Scientist: The target is a fibroblast growth factor 1-like protein from Phylloxeroidea: MDQQKTHQTTKKKENENIEKTLQCGELSVQFVKDTHNTTSVTNSPMRHYGRRMKLNCRSGYCLAILPDGTVTSSDDDLNKFCVIEFTSMLPGHVRIRGVESNLYLAMNKQSILYGESNPKKKSTIFIEQPQGPYSTFLSFKHQHKNWFVAIKKNGKIKLGSQTRRGQNSTNFLPLMV

The starting design is a 63-residue minibinder: NRQFRFLARFLDRFVRGGFKPPSREELEELREALEYLAEFGVSEDDSIFRSALRIYEEYEAQQ

Structure prediction before any mutation:
């Protein structure tokens, strides 16, 4: 409980720099036409903004954010709580808003996903990185622990502390609705 | 736009089919639609286009 200060000072300085950049203007969709070979940073995060999407996990479920703040999954194509929008102004860094619930996907210090009402919290920032044709979503606040958003094959949300890069449960295909 | 609708249907089948590798015929159909969209002025920042392109590139490299 009390070790927060020493560790937080170094971590807070890094997070403050990135957070300050993420809070500058929102917006502009920047498109760079590439032929075939695209560096993922410029293209991936900017192409999602303002579009309603579902996050289809390789496990067979979509991520859902319920109005009571519960994060769960669904295999029902008509589940409105699976509809999300990405927001962010920095390449590779996104917030994920459940459109119907108006809550932001977040991860707490126990690696549990929840819906957060305050979009400015650092717990709502995820780093989107490609993994083959899929996207992964690494917690920004807990990135040194490699905690990812994941859904198990049985449909339960996987704790971030049980994730690692490369697991199918961390691989998502965002698709427009 | 017919090519975007084709890509959207492909992506839906890919997901509902359990993310199985596309067949050689499906890869050829993807290639044609993607090349048309890249050449004739549709936005390449569309998430449908980019998702289909990433699937095409992943599995074409395995051919």
């Amino acid at each position: 409980m009390d070790q927060q200060k020493t560790h937080q000072t170094t971590k807070k300085k890094e997070n403050e720099n990135i957070e300050k950049t993420l809070q500058c203007g929102e917006l502009s969709v920047q498109f760079v036409k590439d032929t075939h070979n695209t560096t993922s940073v410029t293209n991936s995060p900017m192409r999602h903004y303002g579009r309603r999407m579902k996050l289809n996990c390789r496990s067979g479920y979509c991520l859902a954010i319920l109005p009571d703040g519960t994060v769960t999954s669904s295999d029902d194509d008509l589940n409105k709580f699976c509809v999300i929008e990405f927001t962010s102004m920095l390449p590779g860094h996104v917030r994920i808003r459940g459109v119907e619930s108006n809550l932001y996907l977040a991860m707490n210090k126990q690696s549990i996903l929840y819906g957060e009402s305050n979009p400015k919290k650092k717990s709502t920032i995820f780093i989107e990185q490609p993994q083959g044709p899929y996207s992964t979503f690494l917690s920004f606040k807990h990135q040194h622990k490699n905690w990812f958003v994941a859904i198990k094959k049985n449909g339960k949300i996987k704790l971030g502390s049980q994730t690692r890069r490369g697991q199918n449960s961390t691989n998502f295909l965002p698709l427009m609705v | 736009n017919r090519q975007f609708r084709f890509l959207a249907r492909f992506l839906d089948r890919f997901v509902r089919g359990g993310f199985k590798p596309p067949s050689r015929e499906e890869l050829e159909e993807l290639r044609e639609a993607l090349e048309y969209l890249a050449e004739f002025g549709v936005s390449e920042d569309d998430s449908i286009f980019r998702s289909a392109l990433r699937i095409y590139e992943e599995y074409e490299a395995q051919q």

How does it sit on the target?

Colleague: Every structure here is model-generated, and every effect on binding is computed from those structures rather than measured. In the binder's first helix, Leu11 rests on target Leu175, Val15 lies against target Asn56, and Arg16 forms a salt bridge with target Asp77. Phe19, in the following loop, nestles against the target's Cys57, Arg58 and Tyr134. From the binder's third helix, Ile48 meets target Met176, Arg50 lies along target Arg47, and Arg54, Ile55 and Glu58 gather around target Pro133.

Scientist: What happens if the binder takes Val15Ser and Arg50Thr together?

Colleague: That mutant ranks far lower than the start, which stays the incumbent. The original side chains lie against target Asn56 and Arg47, and with smaller polar ones the model cannot place the binder reliably. Lost packing is a plausible cause, but either change could be responsible.

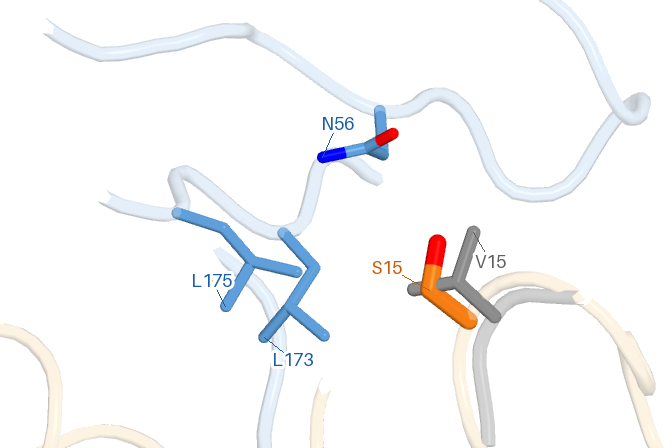
Val15Ser is laid onto the earlier pose, with the old side chain gray, the new one orange, and target Asn56, Leu173 and Leu175 blue. These views use one predicted model apiece and draw its polar contacts as dashes; the text counts only contacts that most of the models share.

Scientist: What about Tyr59Ala?

Colleague: It is predicted to be tolerated, with no real gain, so the incumbent stays. The pose moves, but neither tyrosine nor alanine at this third-helix position keeps a steady hold on the target. The ring seems dispensable in the starting design.

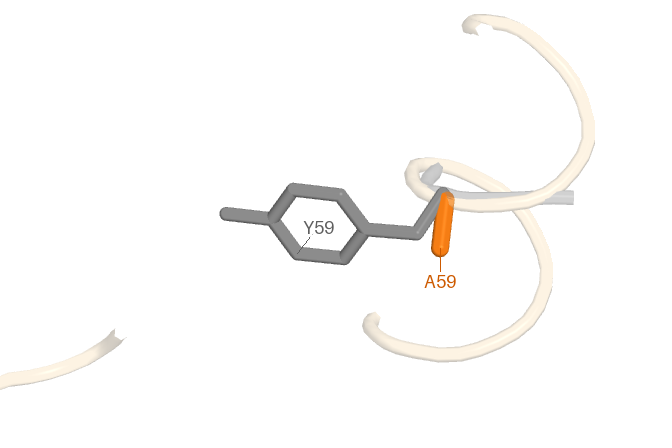
Tyr59Ala is shown with the old binder laid onto the new pose and no target residue near enough to draw.

Scientist: And Ile55Val?

Colleague: The mutant is less likely to bind, by the model, and is set aside. Binder Ile55 sits against target Pro133, whereas the valine version has no dependable placement. Valine is just one carbon smaller, which suggests that isoleucine's extra reach matters for covering the nonpolar proline ring.

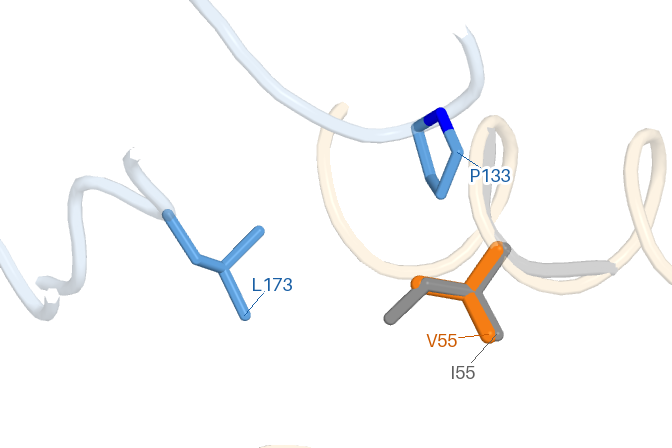
Ile55Val is laid onto the earlier pose beside target Pro133 and Leu173.

Scientist: How do Phe40Arg and Glu60Ser fare as a pair?

Colleague: They are predicted to improve binding, and both enter the new incumbent. Position 40, in the binder's second helix, and position 60, in its third, make no steady target contact before or after. The binder repositions, bringing its Phe14 against target Tyr134 while its Ile48 leaves target Met176. The new aromatic contact may explain the gain, but the effect looks indirect and neither change can be credited alone.

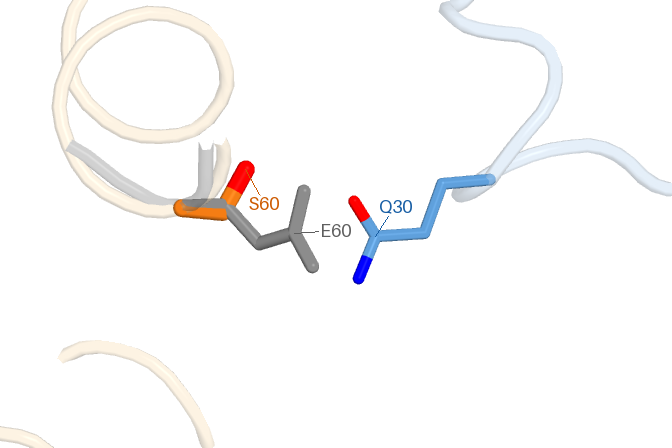
Glu60Ser appears with target Gln30, the old binder laid onto the new pose.

Scientist: What does Ile48Thr do on that background?

Colleague: It ranks higher and is carried forward. The incumbent's isoleucine, in the third helix, no longer has a steady partner, and threonine only grazes target Met176. As the pose adjusts, binder Phe14 also reaches target Leu173. A smaller, more polar residue may let the binder settle so that this ring covers more hydrophobic surface.

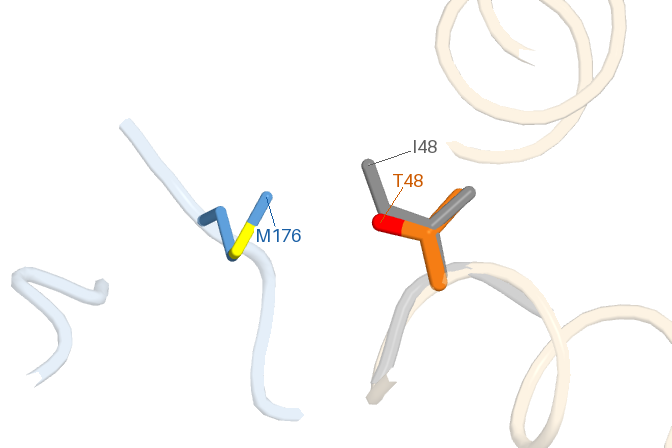
Ile48Thr appears with target Met176, the old binder laid onto the new pose.

Scientist: And Ser51Asn?

Colleague: This change is predicted to be advantageous, and it joins the incumbent. Serine, in the third helix, only brushes target Leu173 and Pro174. Asparagine lies against Leu173 and makes a hydrogen bond to the backbone of Pro174, with a shift in pose. Proline's backbone offers a carbonyl oxygen as an acceptor, and the longer amide side chain probably bridges a distance that serine's hydroxyl cannot.

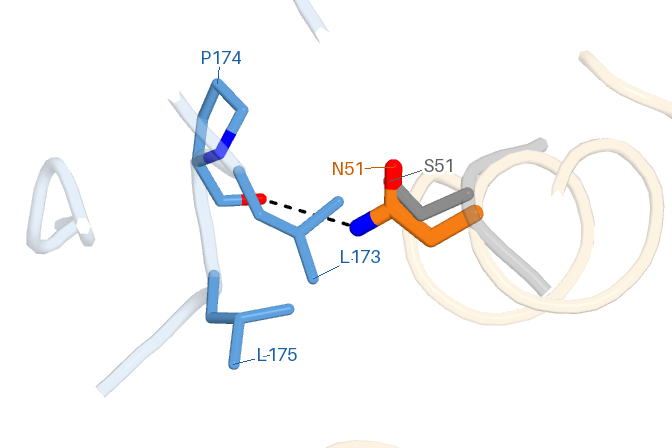
Ser51Asn is shown with target Leu173, Pro174 and Leu175.

Scientist: What comes of Asp45Ala?

Colleague: It ranks about level, so the incumbent is kept. Asp45, in a binder loop, forms a salt bridge with target Arg47, while alanine just skims that residue in an altered pose. The charge pair apparently adds little, perhaps because its attraction is offset by the cost of taking both charges away from water.

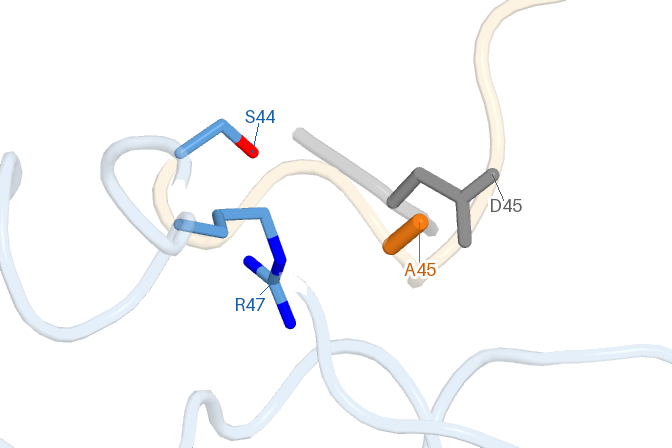
Asp45Ala is shown with target Ser44 and Arg47.

Scientist: How about Val15Ala with Phe19Ile?

Colleague: Together they are predicted to impair binding severely, and neither is kept. In the incumbent, Val15 covers target Asn56 and Phe19 spans target Cys57, Arg58 and Tyr134. The mutant finds no convincing way to sit. Shrinking both side chains probably leaves this patch poorly filled, though their shares cannot be separated.

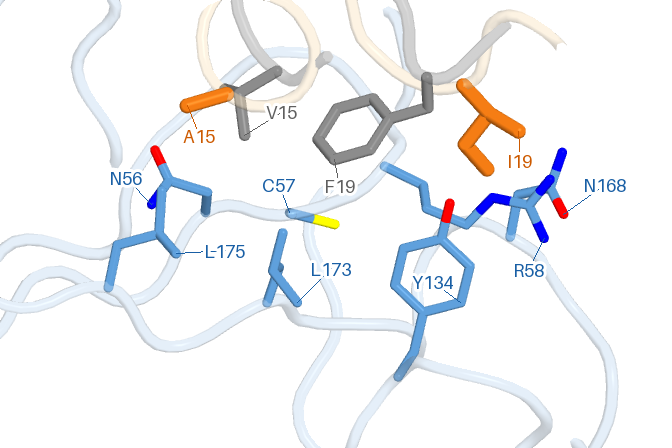
Phe19Ile and Val15Ala are laid onto the earlier pose among target residues including Asn56, Cys57, Arg58 and Tyr134.

Scientist: What is the result for Asp45Met?

Colleague: By the model, it is about as likely to bind as the incumbent, which stays. The pose moves, the salt bridge to target Arg47 disappears, and methionine finds no lasting partner. As with alanine, this suggests the loop position does not need its negative charge.

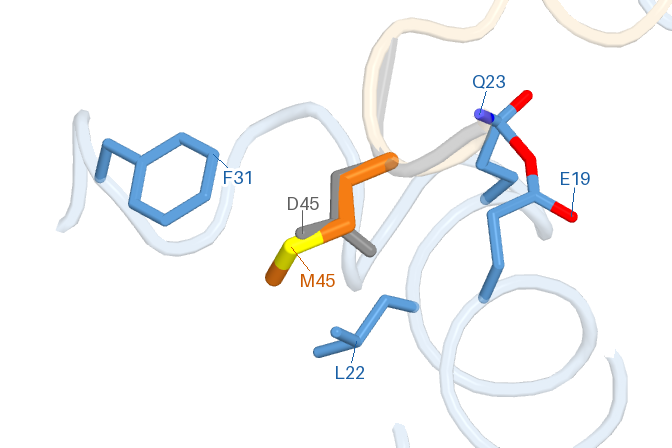
Asp45Met appears with target Glu19, Leu22, Gln23 and Phe31, the old binder laid onto the new pose.

Scientist: And Phe19Arg?

Colleague: That is predicted to be very damaging and is dropped. The ring that lies against target Cys57, Arg58 and Tyr134 is gone, and no reliable pose emerges. A flexible, charged chain is probably a poor substitute for a flat hydrophobic face, and repulsion from target Arg58 could add to the cost.

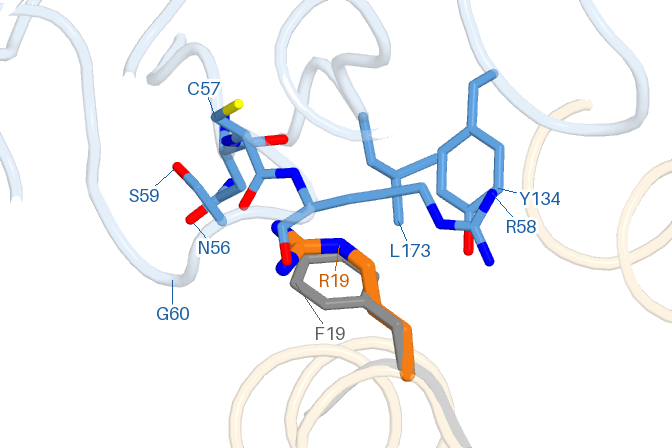
Phe19Arg is laid onto the earlier pose near target residues including Cys57, Arg58, Ser59 and Tyr134.

Scientist: What about Phe19Met combined with Asp46Ser?

Colleague: The mutant ranks far below the incumbent. Binder Asp46, also in a loop, has only a glancing contact with target Arg47, while Phe19 is well engaged around target Cys57. The mutant's placement is too uncertain to assign new contacts. Losing the ring seems the likelier cause, although the pair does not isolate it.

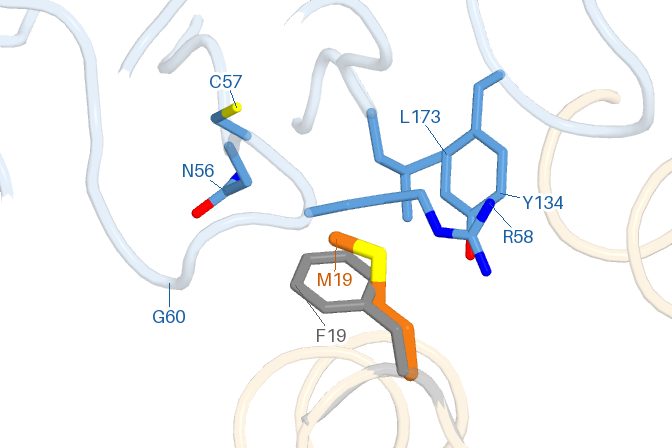
Phe19Met is laid onto the earlier pose near target residues including Cys57, Arg58 and Tyr134.

Scientist: How does Val15Leu do?

Colleague: It is much less likely to bind, by the model, so valine stays. Leucine keeps the contact with target Asn56 and adds target Leu175, and in the shifted pose binder Phe19 gains target Leu173. These contacts do not explain the drop. The larger side chain may push the first helix out of a better fit, but that is conjecture.

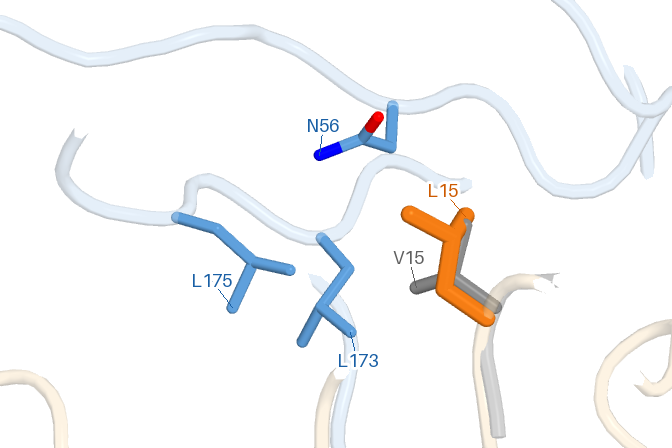
Val15Leu is shown with target Asn56, Leu173 and Leu175.

Scientist: And Phe19Leu?

Colleague: It is predicted to impair binding greatly, leaving the incumbent in place. With leucine facing target Cys57, Arg58 and Tyr134, the model no longer settles on a pose. This is a single change that keeps the position hydrophobic, so hydrophobicity alone seems insufficient. A need for the broad aromatic ring would also fit the arginine, isoleucine and methionine mutants.

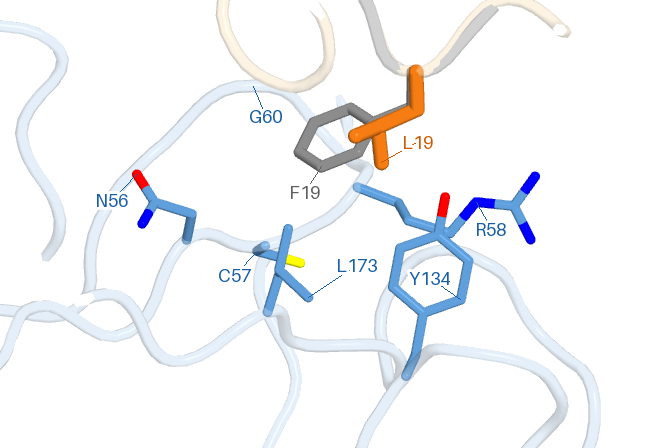
Phe19Leu is laid onto the earlier pose near target residues including Asn56, Cys57, Arg58 and Tyr134.

Scientist: What do Asp45Gln and Arg54Val do together?

Colleague: They rank lower and are not adopted. The binder shifts, and glutamine trades the salt bridge for faint contact with target Ser44, Pro45 and Arg47. Valine still meets target Pro133, as binder Arg54 does in the incumbent. Since other replacements of Asp45 are tolerated, suspicion falls on Arg54Val, as valine is shorter and less suited to a helix. Neither change appears alone, however.

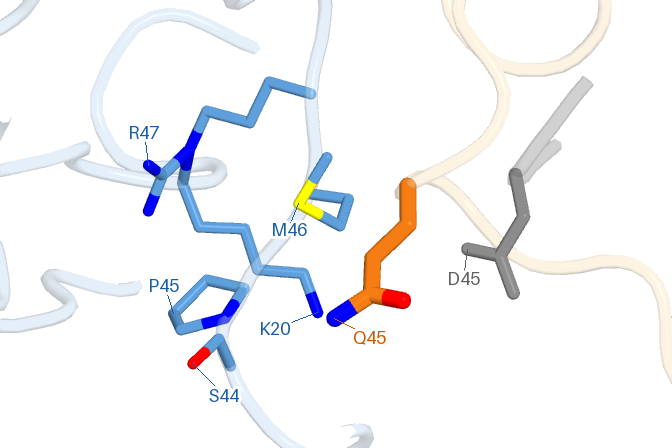
Asp45Gln is shown with target Lys20, Ser44, Pro45, Met46 and Arg47.

Scientist: What happens with Phe14Leu?

Colleague: The change is predicted to be highly damaging, so phenylalanine remains. From the first helix, Phe14 reaches target Tyr134 and Leu173, and leucine holds neither. In the rearranged pose, binder Phe19 picks up Leu173 and binder Ile55 picks up Tyr134, apparently without making up the loss. The ring's size and flatness probably let it span that surface.

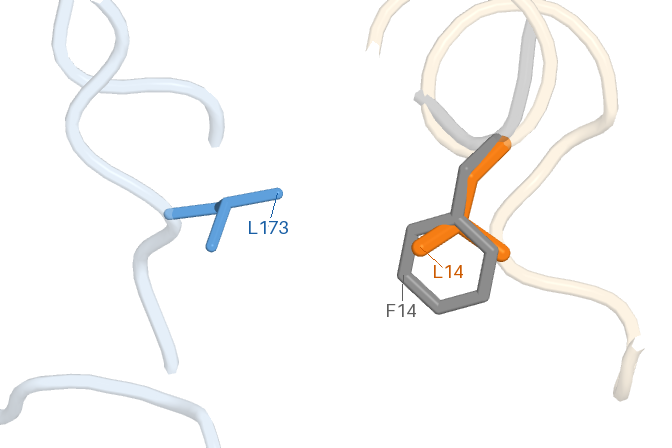
Phe14Leu appears with target Leu173, the old binder laid onto the new pose.

Scientist: And Gly17Asn?

Colleague: It is predicted to be neutral, and the incumbent is unchanged. Although the pose moves, neither residue at this first-helix position stays in touch with the target, so there seems to be room for a side chain but nothing for it to gain.

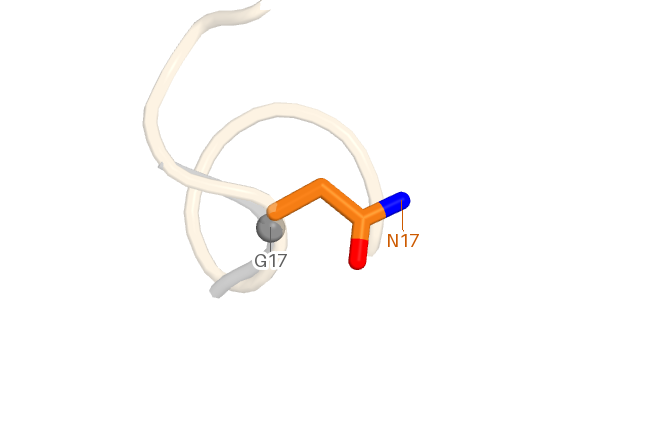
Gly17Asn is shown with the old binder laid onto the new pose and no target residue within drawing range.

Scientist: How about Tyr59Ile?

Colleague: It ranks far lower and is discarded. Binder Tyr59 now lightly touches target Tyr134. Isoleucine does not, and as the pose changes, binder Phe14 loses Tyr134 too. Alanine is tolerated here in the starting design, which lacks that Phe14 contact, so tyrosine may support only the newer arrangement. Alternatively, isoleucine's branching may disturb the helix where alanine does not.

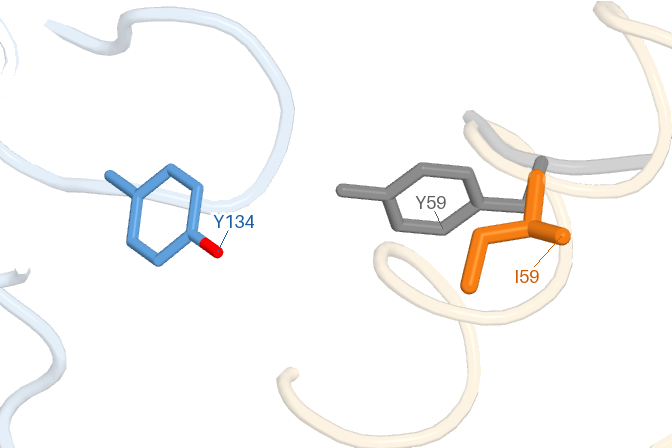
Tyr59Ile is shown with target Tyr134.

Scientist: Which design comes out best overall?

Colleague: The incumbent carrying Phe40Arg, Ile48Thr, Ser51Asn and Glu60Ser ranks far higher than the start, and its interface is predicted with confidence. Its sequence is: NRQFRFLARFLDRFVRGGFKPPSREELEELREALEYLAERGVSEDDSTFRNALRIYEEYSAQQ

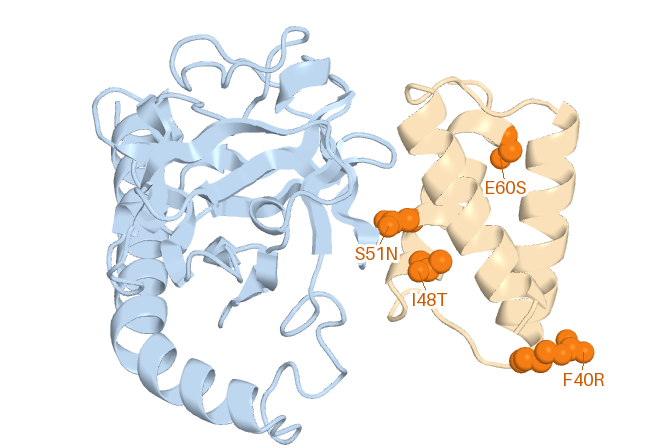
The whole final complex shows the target in pale blue and the binder in pale orange, with side chains that differ from the start as orange spheres.

Scientist: So what does this target want from a binder?

Colleague: The predictions favor phenylalanine at binder positions 14 and 19, the former over target Tyr134 and Leu173, the latter against target Cys57, Arg58 and Tyr134. Beside them, they favor a compact valine at 15 on target Asn56, while Leu11, never varied, covers target Leu175. In the third helix, they favor asparagine at 51 for a hydrogen bond to the target's Pro174 backbone, and isoleucine at 55, flanked by Arg54 and Glu58, on target Pro133. Binder Thr48 and the Arg40 and Ser60 pair seem to help indirectly, whereas the Asp45 salt bridge looks optional.

By the model, the changes to avoid are replacing either phenylalanine with a nonaromatic side chain, enlarging Val15 to leucine, shortening Ile55, and putting isoleucine at 59. Shrinking Val15 or Arg54 is also suspect, though that evidence comes only from paired changes.